Substitutions in a nanobody designed against an Acetobacteraceae methyltransferase

Target, a methyltransferase from Acetobacteraceae: MINSAEYWEKRYKRGRNSGSGSYGRLARFKADVINRVIAETRAASLMDFGCGDGNQLSLMTPLPYVGLDVSRTALAALRARFADQPLYRFLHPDDLPGNLRCDITVSGDVIYHLVEDEVFETYMEDLFQHALRFVVIYSSNHEEPYTGSHIRHRRFTDFIAARFPEWRRVLHIPNPYPWDPARKTETTFSDFHIFAAPAQAGAG

Starting nanobody binder, numbered sequentially rather than by an antibody scheme: QVQLVESGGGLVQAGGSLRLSCAASGFSISDYNMAWYRQAPGKEREWVAAIRDDGDITKYADSVKGRFTISRDNAKNTVYLQMNSLKPEDTAVYYCYVFINIVYWGQGTQVTVSA

The two are predicted to dock like this:
């Protein structure tokens, strides 16, 4: 019954708020990890699967960037906010060329919002298909009974192991602000999980 | 076949100027944003400057603002980096960059700024 894309478009129109992860220490933690990954991998490009209102992007090291979102409202705002940035592009997934690829693809706080199995599976396939070297995921990673809300926690690492066995998790970075439902704006249930493509010499 | 060939590097005294060129083939630079990166010995490759495909928007790293200018000549399919008031810290291999379906790099041109 719930259509995740339709639900998220309504939230962006209604709230324009990126949610609790946009403030202070949570946004800084995400930026610090992503910026370190960019630096250590020497990434020349990054594709962001669910770029939201662009606050997270404003904290990142500048590099060629493709921001994807299903919300055309969010995309219009992003193009206006970053109109003077020649390194940044913002696309709806329907406009994403199949052969467009970046060194790194990023999914930050998106996976648990993809409540339909088919939407989740298509999203995960696109996330890996468009990555040349690394996939960076910031999400919860556990299974619990789905209640019909706009949130469905999944053990996505099991899905990756089954569907993309050639990709190897090379890093797991726990967040420093463990989830507390009484302090939603200052805590998170997400950790970083970083996967490396098979190296040509090491593909095995 | 996408190729980027940089030229114009060399040895220059501090305070001097150089103009780097990036000759592109296999695509039209009028269709893509272009950029310059550099890599000093023992350091990470870093972004220096970028120019939008229509030439209206340019952006620069803080370390080079006011000293470097990126430009393009679509008729020659060439991107330029004018480097003025050069400092020893600008010593690096400079790379031309384009993002088409994937990222393409040139071979690089050495710039050495002596004190």
């Amino acid at each position: 019954m719930i259509n995740s894309a339709e639900y998220w478009e309504k939230r962006y129109k209604r709230g324009r708020n990126s949610g609790s992860g946009s403030y202070g220490r949570l946004a800084r933690f995400k930026a610090d990890v992503i910026n370190r990954v960019i630096a250590e991998t020497r990434a020349a490009s990054l594709m962001d699967f669910g770029c939201g209102d662009g606050n997270q992007l404003s904290l990142m090291t500048p590099l060629p960037y493709v921001g994807l979102d299903v919300s055309r409202t969010a995309l219009a705002a992003l193009r206006a906010r970053f109109a003077d940035q020649p390194l940044y592009r913002f696309l709806h997934p329907d406009d994403l060329p199949g052969n467009l690829r970046c060194d790194i693809t990023v999914s930050g706080d998106v996976i648990y919002h993809l409540v339909e199995d088919e939407v989740f599976e298509t999203y995960m396939e696109d996330l890996f298909q468009h990555a040349l070297r690394f996939v960076v995921i910031y999400s919860s990673n556990h299974e619990e009974p789905y209640t019909g809300s706009h949130i469905r926690h999944r053990r996505f690492t099991d899905f990756i192991a089954a569907r993309f066995p050639e990709w190897r998790r090379v890093l797991h970075i726990p967040n420093p602000y463990p989830w507390d439902p009484a302090r939603k704006t200052e805590t998170t249930f997400s950790d970083f999980h970083i996967f490396a493509a098979p190296a040509q010499a090491g593909a095995g | 076949q996408v190729q980027l060939v940089e030229s114009g590097g060399g040895l220059v005294q501090a305070g001097g100027s150089l103009r780097l060129s990036c000759a592109a083939s296999g695509f039209s630079i009028s269709d893509y944003n272009m950029a310059w990166y550099r890599q000093a010995p023992g350091k990470e490759r870093e972004w220096v400057a970028a120019i939008r495909d229509d030439g209206d928007i340019t952006k620069y790293a803080d370390s080079v603002k006011g000293r470097f200018t990126i430009s393009r000549d679509n008729a020659k399919n060439t991107v330029y980096l004018q480097m003025n008031s050069l400092k020893p810290e600008d010593t690096a291999v400079y790379y031309c960059y384009v993002f088409i379906n994937i990222v393409y790099w040139g071979q690089g041109t050495q710039v050495t700024v002596s004190a």

All structures and outcomes here are computed predictions, and none has been checked by experiment.

1. Problem: The starting design, our first reference, has no reliable pose, so the contacts of its CDR3 residue Asn101 are unknown. Does p.Asn101Ser enhance binding to the target? Solution: No, it reduces predicted binding. The mutant cannot be placed reliably either, so no contact explains the loss.

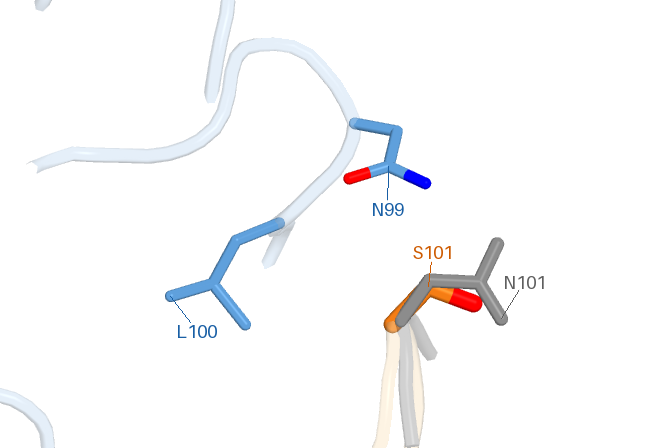
The p.Asn101Ser site, with the old side chain gray, the new one orange and target Asn99 and Leu100 blue. In every panel, a dashed line is a polar contact in that particular model; the text goes by what most predictions agree on, which may be fewer bonds.

2. Problem: Binder Lys59 in CDR2 and Phe99 in CDR3 likewise have no assignable partners. Would p.Lys59Asn/p.Phe99Leu make binding worse or better? Solution: Far better, by prediction, and this mutant becomes the reference. Asn59 hydrogen-bonds to the backbone of target Asp84 and rests against target Pro86, while Leu99 meets target Leu100. A short amide plausibly suits the exposed backbone, and leucine its nonpolar partner, but neither substitution can be credited alone.

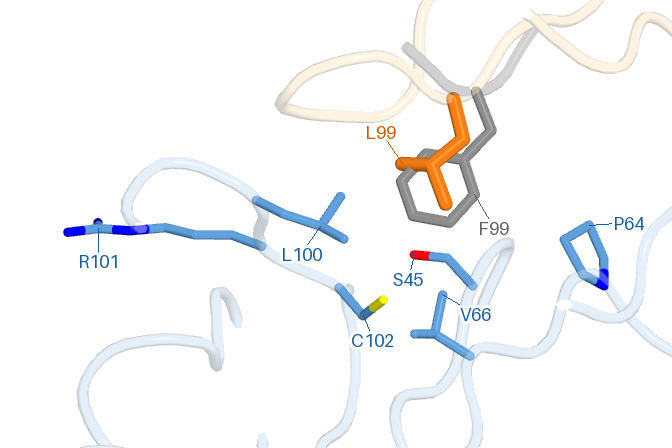
The p.Phe99Leu site beside target Val66, Leu100 and Cys102.

3. Problem: Binder Leu99 lies against target Leu100. True or false: compared with the reference, p.Leu99Ser changes binding very little. Solution: False; predicted binding deteriorates sharply, and no dependable pose remains. Small, polar serine probably cannot replace the hydrophobic contact between the two leucines.

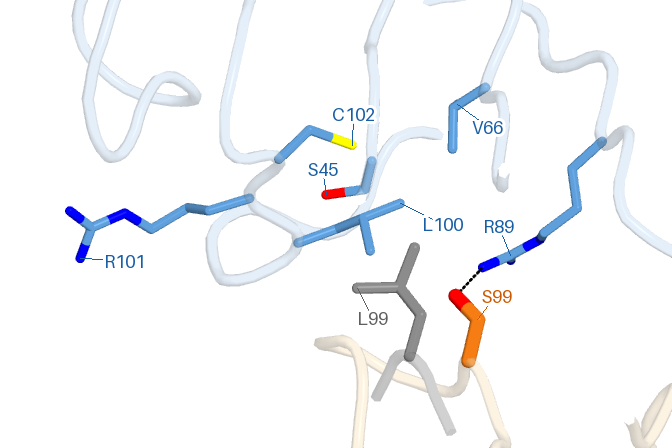
The p.Leu99Ser site with target Val66, Arg89 and Leu100.

4. Problem: Binder Ala35 in CDR1 touches target Leu87, and binder Val103 in CDR3 touches target Ala44. Does p.Ala35Leu/p.Val103Leu enhance binding? Solution: No, it greatly reduces modelled binding and leaves the binder's placement uncertain. Both side chains stay nonpolar but grow, suggesting crowding at one or both sites.

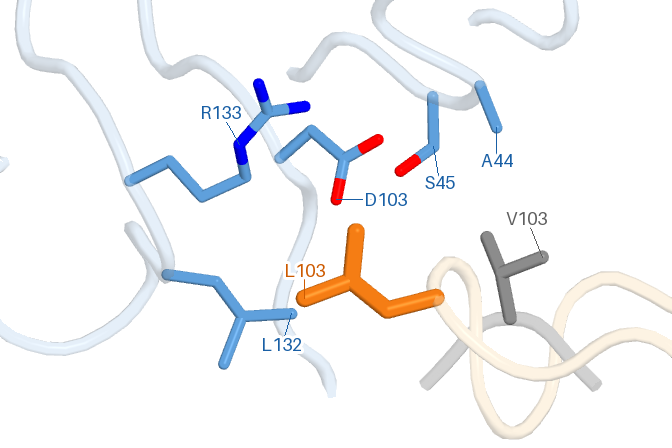
The p.Val103Leu site, overlaid on the reference pose, near target Ala44, Ser45 and Leu132.

5. Problem: Binder Leu99 contacts target Leu100. Hypothetically, would p.Leu99Ile make binding worse or better? Solution: Much worse in the prediction, with no trustworthy pose. Isoleucine matches leucine in size and oiliness but branches nearer the backbone, so this position seems to depend on shape as well as hydrophobicity.

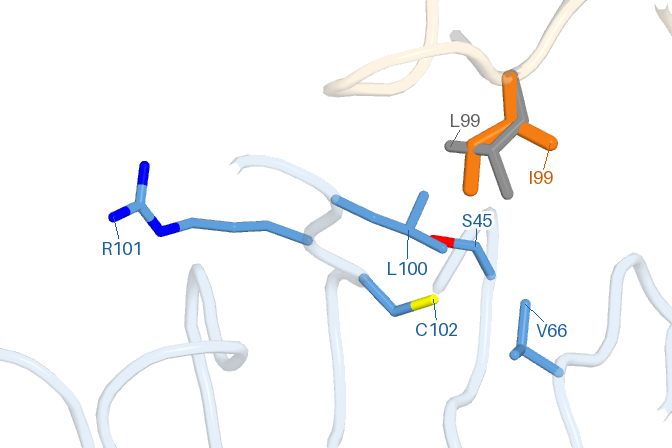
The p.Leu99Ile site among target Ser45, Val66 and Leu100.

6. Problem: Binder Ile102 in CDR3 sits against target Leu132. True or false: p.Ile102His changes binding very little. Solution: False; computed binding falls steeply, and the binder has no well-defined position. A polar imidazole ring is probably a poor replacement for an aliphatic group facing leucine.

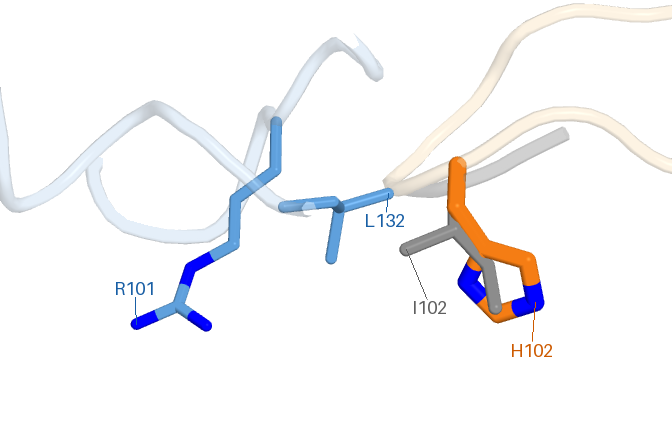
The p.Ile102His site beside target Arg101 and Leu132.

7. Problem: Binder Met34 in CDR1 grazes target Leu87, while binder Ile57 in CDR2 leans on target Asp84 and Pro86. Does p.Met34Leu/p.Ile57Tyr enhance binding? Solution: No, it reduces predicted binding. Leu34 has no consistent partner, and Tyr57 lies against target Ala83 instead. The large ring may not fit where isoleucine does, although the substitution at 34 could also contribute.

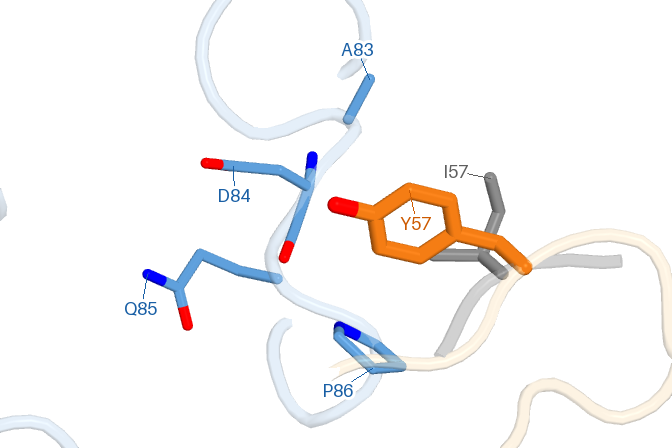
The p.Ile57Tyr site along target Ala83, Asp84 and Pro86.

8. Problem: Binder Thr58 in CDR2 brushes target Asp84 and Pro86. Binder Tyr97 in CDR3 hydrogen-bonds to the backbone of target Ala44 and rests on target Pro64. Would p.Thr58Gly/p.Tyr97Phe make binding worse or better? Solution: Far worse, as modelled, with no reliable pose. Phenylalanine lacks the hydroxyl that presumably makes the hydrogen bond, and glycine may loosen CDR2. The two effects cannot be separated here.

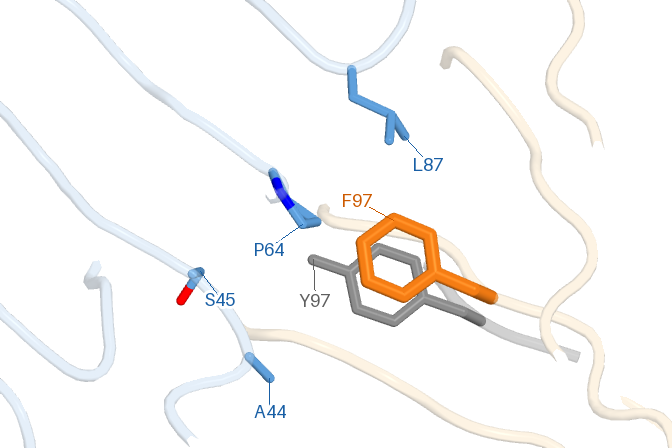
The p.Tyr97Phe site with target Ala44, Pro64 and Leu87.

9. Problem: Binder Ile57 contacts target Asp84 and Pro86. Binder Asn101 touches target Asn99 and shares a backbone-to-backbone hydrogen bond with target Arg101. True or false: p.Ile57Thr/p.Asn101Asp changes binding very little. Solution: False; predicted binding improves, and this mutant becomes the reference. Thr57 keeps the contact with target Asp84, and Asp101 keeps both of asparagine's interactions. No new contact explains the gain. Threonine may suit a polar neighbour, or aspartate the nearby positive arginine, though no salt bridge appears.

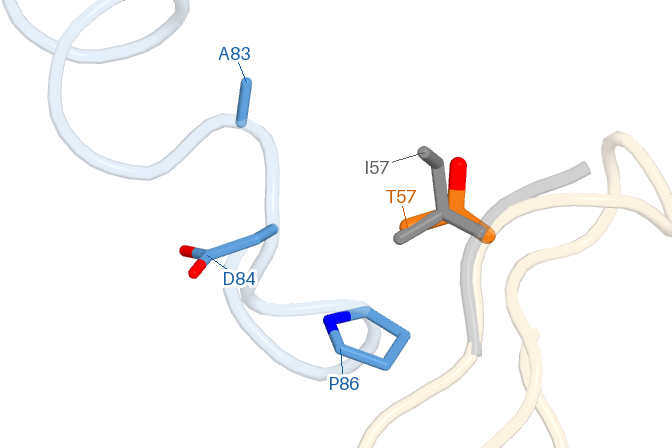
The p.Ile57Thr site near target Ala83, Asp84 and Pro86.

10. Problem: Binder Val103 nestles against target Ala44. Does p.Val103Met enhance binding? Solution: No, it is expected to reduce binding greatly, and the pose becomes uncertain. Together with the earlier mutant carrying leucine here, this suggests room for compact valine but not for a longer side chain.

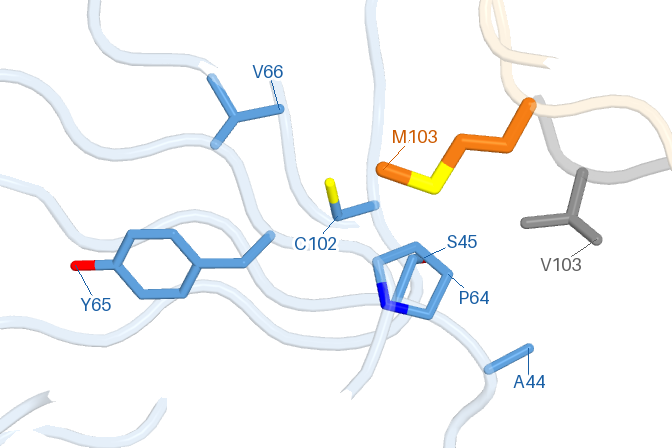
The p.Val103Met site among target Ala44, Ser45 and Pro64.

11. Problem: Binder Thr57 rests on target Asp84. Hypothetically, would p.Thr57Ser make binding worse or better? Solution: Much worse, according to the prediction. Ser57 loses that contact and only skims target Pro86. Serine keeps the hydroxyl but lacks the methyl group, so threonine's branched shape probably supplies the packing.

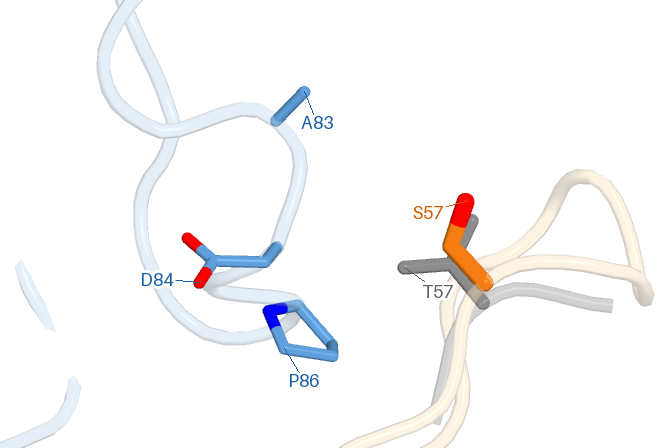
The p.Thr57Ser site beside target Asp84 and Pro86.

12. Problem: Binder Asp53 in CDR2 makes no lasting contact with the target. True or false: p.Asp53Glu changes binding very little. Solution: True; predicted binding is about the same, and the reference keeps Asp53. Glu53 also finds no regular partner, so lengthening the side chain while keeping its charge probably leaves the interface undisturbed.

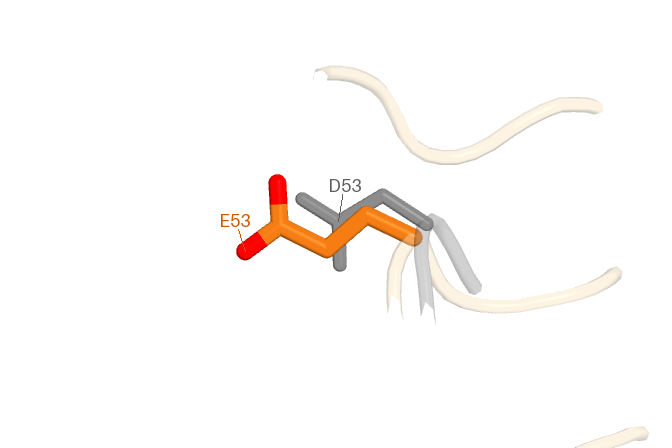
The p.Asp53Glu site, with no target residue close enough to draw.

13. Problem: Binder Asn33 in CDR1 hydrogen-bonds to the backbone of target Pro86. Does p.Asn33Ser enhance binding? Solution: Yes, it enhances predicted binding, and Ser33 joins the reference. Serine bonds to the same backbone, so the contacts alone do not explain the gain. Its shorter side chain may make that bond with less crowding.

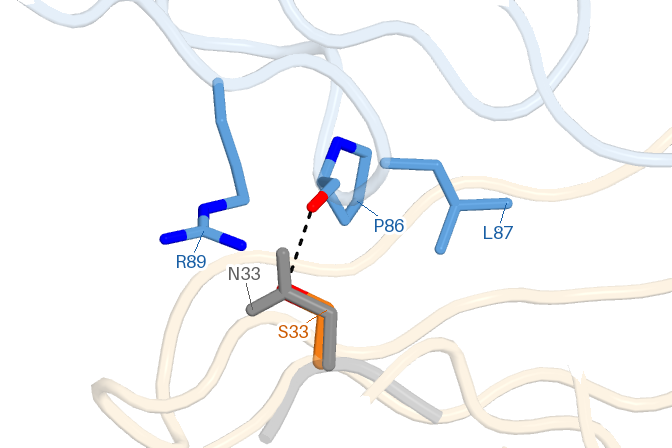
The p.Asn33Ser site with target Pro86, Leu87 and Arg89.

14. Problem: Binder Arg52 in CDR2 hydrogen-bonds to the backbone of target Ala83 and Gln85 and lies against target Pro86, while binder Thr57 touches target Asp84. Would p.Arg52Ala/p.Thr57Gln make binding worse or better? Solution: Far worse, as computed. Ala52 only grazes target Pro86, and Gln57 makes glancing contact with target Ala83, Asp84 and Pro86. Losing arginine's hydrogen bonds is a likely cause, but losing threonine's packing may matter too.

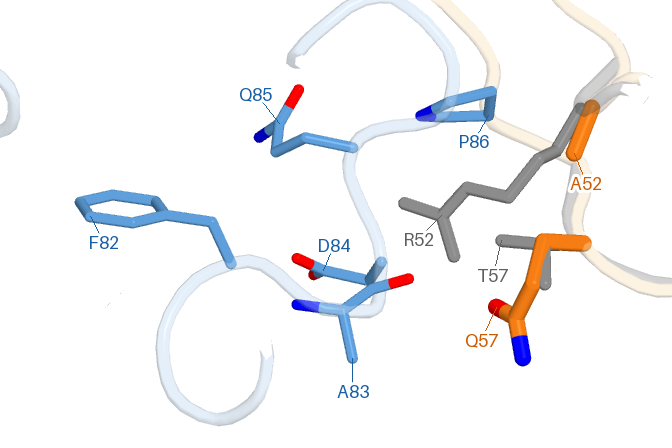
The p.Arg52Ala/p.Thr57Gln sites along target Phe82 through Pro86.

15. Problem: Binder Arg52 holds the target loop at Ala83, Gln85 and Pro86, and binder Leu99 meets target Leu100. True or false: p.Arg52Tyr/p.Leu99Arg changes binding very little. Solution: False; modelled binding deteriorates severely. The binder adopts a different pose, with Tyr52 against target Leu171, Ile173 and Pro174, and Arg99 touching target Asp191 and forming a salt bridge with it. These new contacts apparently do not make up for those lost at the original site.

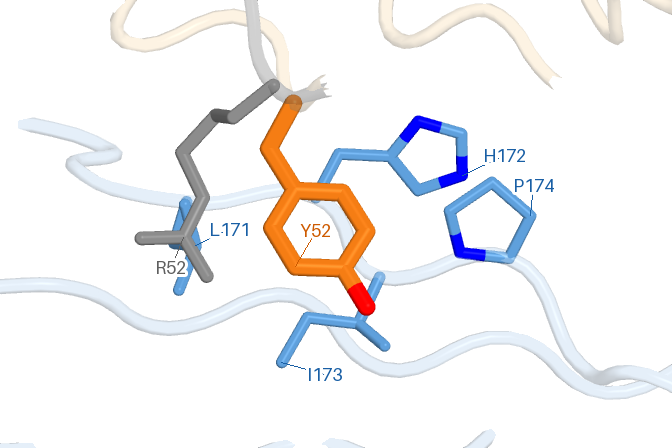
The p.Arg52Tyr site, with the reference overlaid on the mutant's pose, near target Leu171, Ile173 and Pro174.

16. Problem: Binder Arg52 bonds to the backbone of target Ala83 and Gln85, while binder Asp101 touches target Asn99 and pairs backbones with target Arg101. Does p.Arg52Asp/p.Asp101Gly enhance binding? Solution: No, it strongly reduces predicted binding. Asp52 contacts target Pro86, as binder Thr57 now does, but arginine's hydrogen bonds are gone. Gly101 retains only the backbone bond. Aspartate cannot donate hydrogen bonds to backbone carbonyls, which plausibly hurts, and glycine may add flexibility to CDR3.

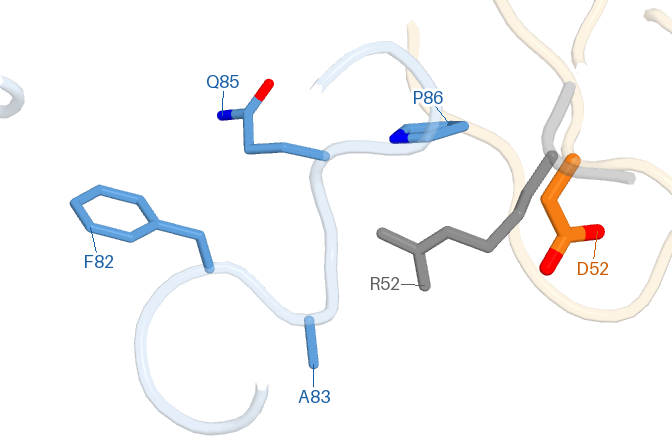
The p.Arg52Asp site beside target Ala83, Gln85 and Pro86.

17. Problem: Binder Arg52 combines hydrogen bonds to the target backbone with packing against target Pro86. Would p.Arg52Phe alone make binding worse or better? Solution: Much worse, by prediction, and no convincing pose emerges. Phenylalanine offers bulk without hydrogen-bond donors. This single substitution supports the inference that arginine's reach and guanidinium group matter, consistent with the double mutants at this position.

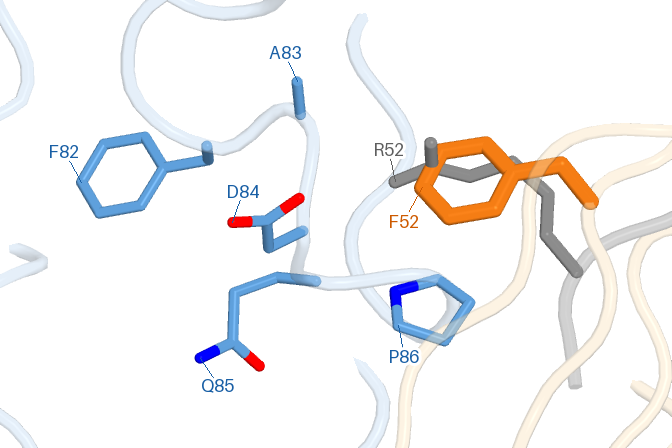
The p.Arg52Phe site near target Phe82, Ala83, Gln85 and Pro86.

18. Problem: Binder Ala50 in CDR2 is tucked against target Pro86 and Leu87. True or false: p.Ala50Leu changes binding very little. Solution: False; predicted binding deteriorates greatly, and the binder can no longer be placed with confidence. Alanine's methyl group probably fills the available space, so leucine would push the target loop away.

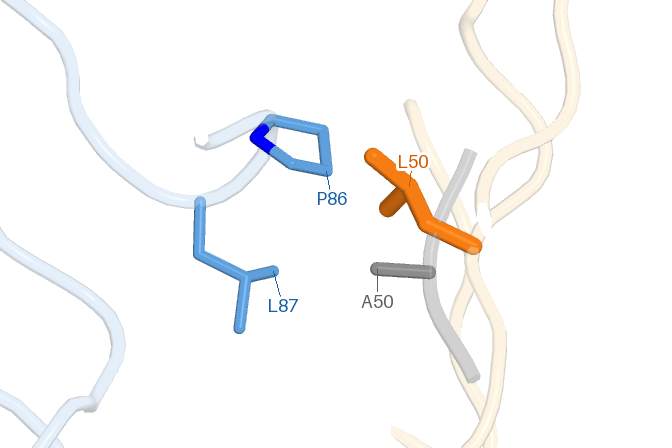
The p.Ala50Leu site with target Pro86 and Leu87.

The best design overall is mutant 13, which carries p.Asn33Ser/p.Ile57Thr/p.Lys59Asn/p.Phe99Leu/p.Asn101Asp. It is predicted to bind far better than the starting design, through a confidently modelled interface.

Its sequence: QVQLVESGGGLVQAGGSLRLSCAASGFSISDYSMAWYRQAPGKEREWVAAIRDDGDTTNYADSVKGRFTISRDNAKNTVYLQMNSLKPEDTAVYYCYVLIDIVYWGQGTQVTVSA

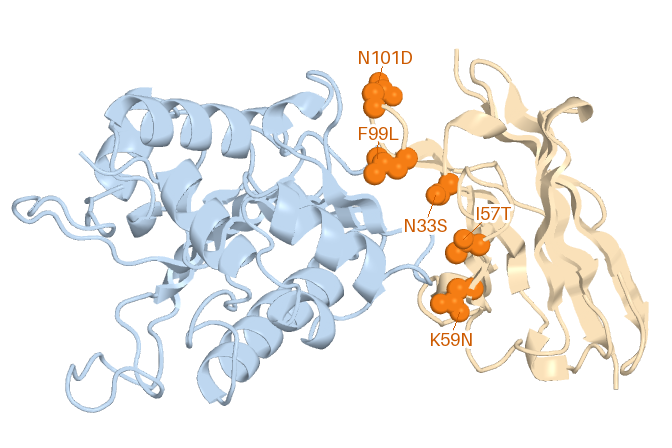
The whole final complex, with the target pale blue, the binder pale orange and side chains that differ from the start as orange spheres.

What does this target want from a binder? Along the target loop from Ala83 to Leu87, the predictions favor side chains that hydrogen-bond to backbone: binder Arg52 to target Ala83 and Gln85, binder Asn59 to target Asp84, and binder Ser33 to target Pro86. Compact binder residues pack around these bonds, namely Ala35, Ala50 and branched Thr57.

In CDR3, the predictions favor closely fitted aliphatic groups: Leu99 against target Leu100, Ile102 against target Leu132 and Val103 against target Ala44. Binder Tyr97 adds a hydrogen bond to the backbone of target Ala44, and binder Asp101 pairs backbones with target Arg101. The support for binder Ala35, Asn59, Tyr97 and Asp101 is less direct, because it comes from double mutants.

The predictions argue against replacing binder Arg52, enlarging binder positions 50 or 103, trimming Thr57 to serine, or putting polar groups at binder positions 99 or 102. Even a conservative exchange such as p.Leu99Ile carries a large predicted cost, so shape appears to matter here as much as chemical class.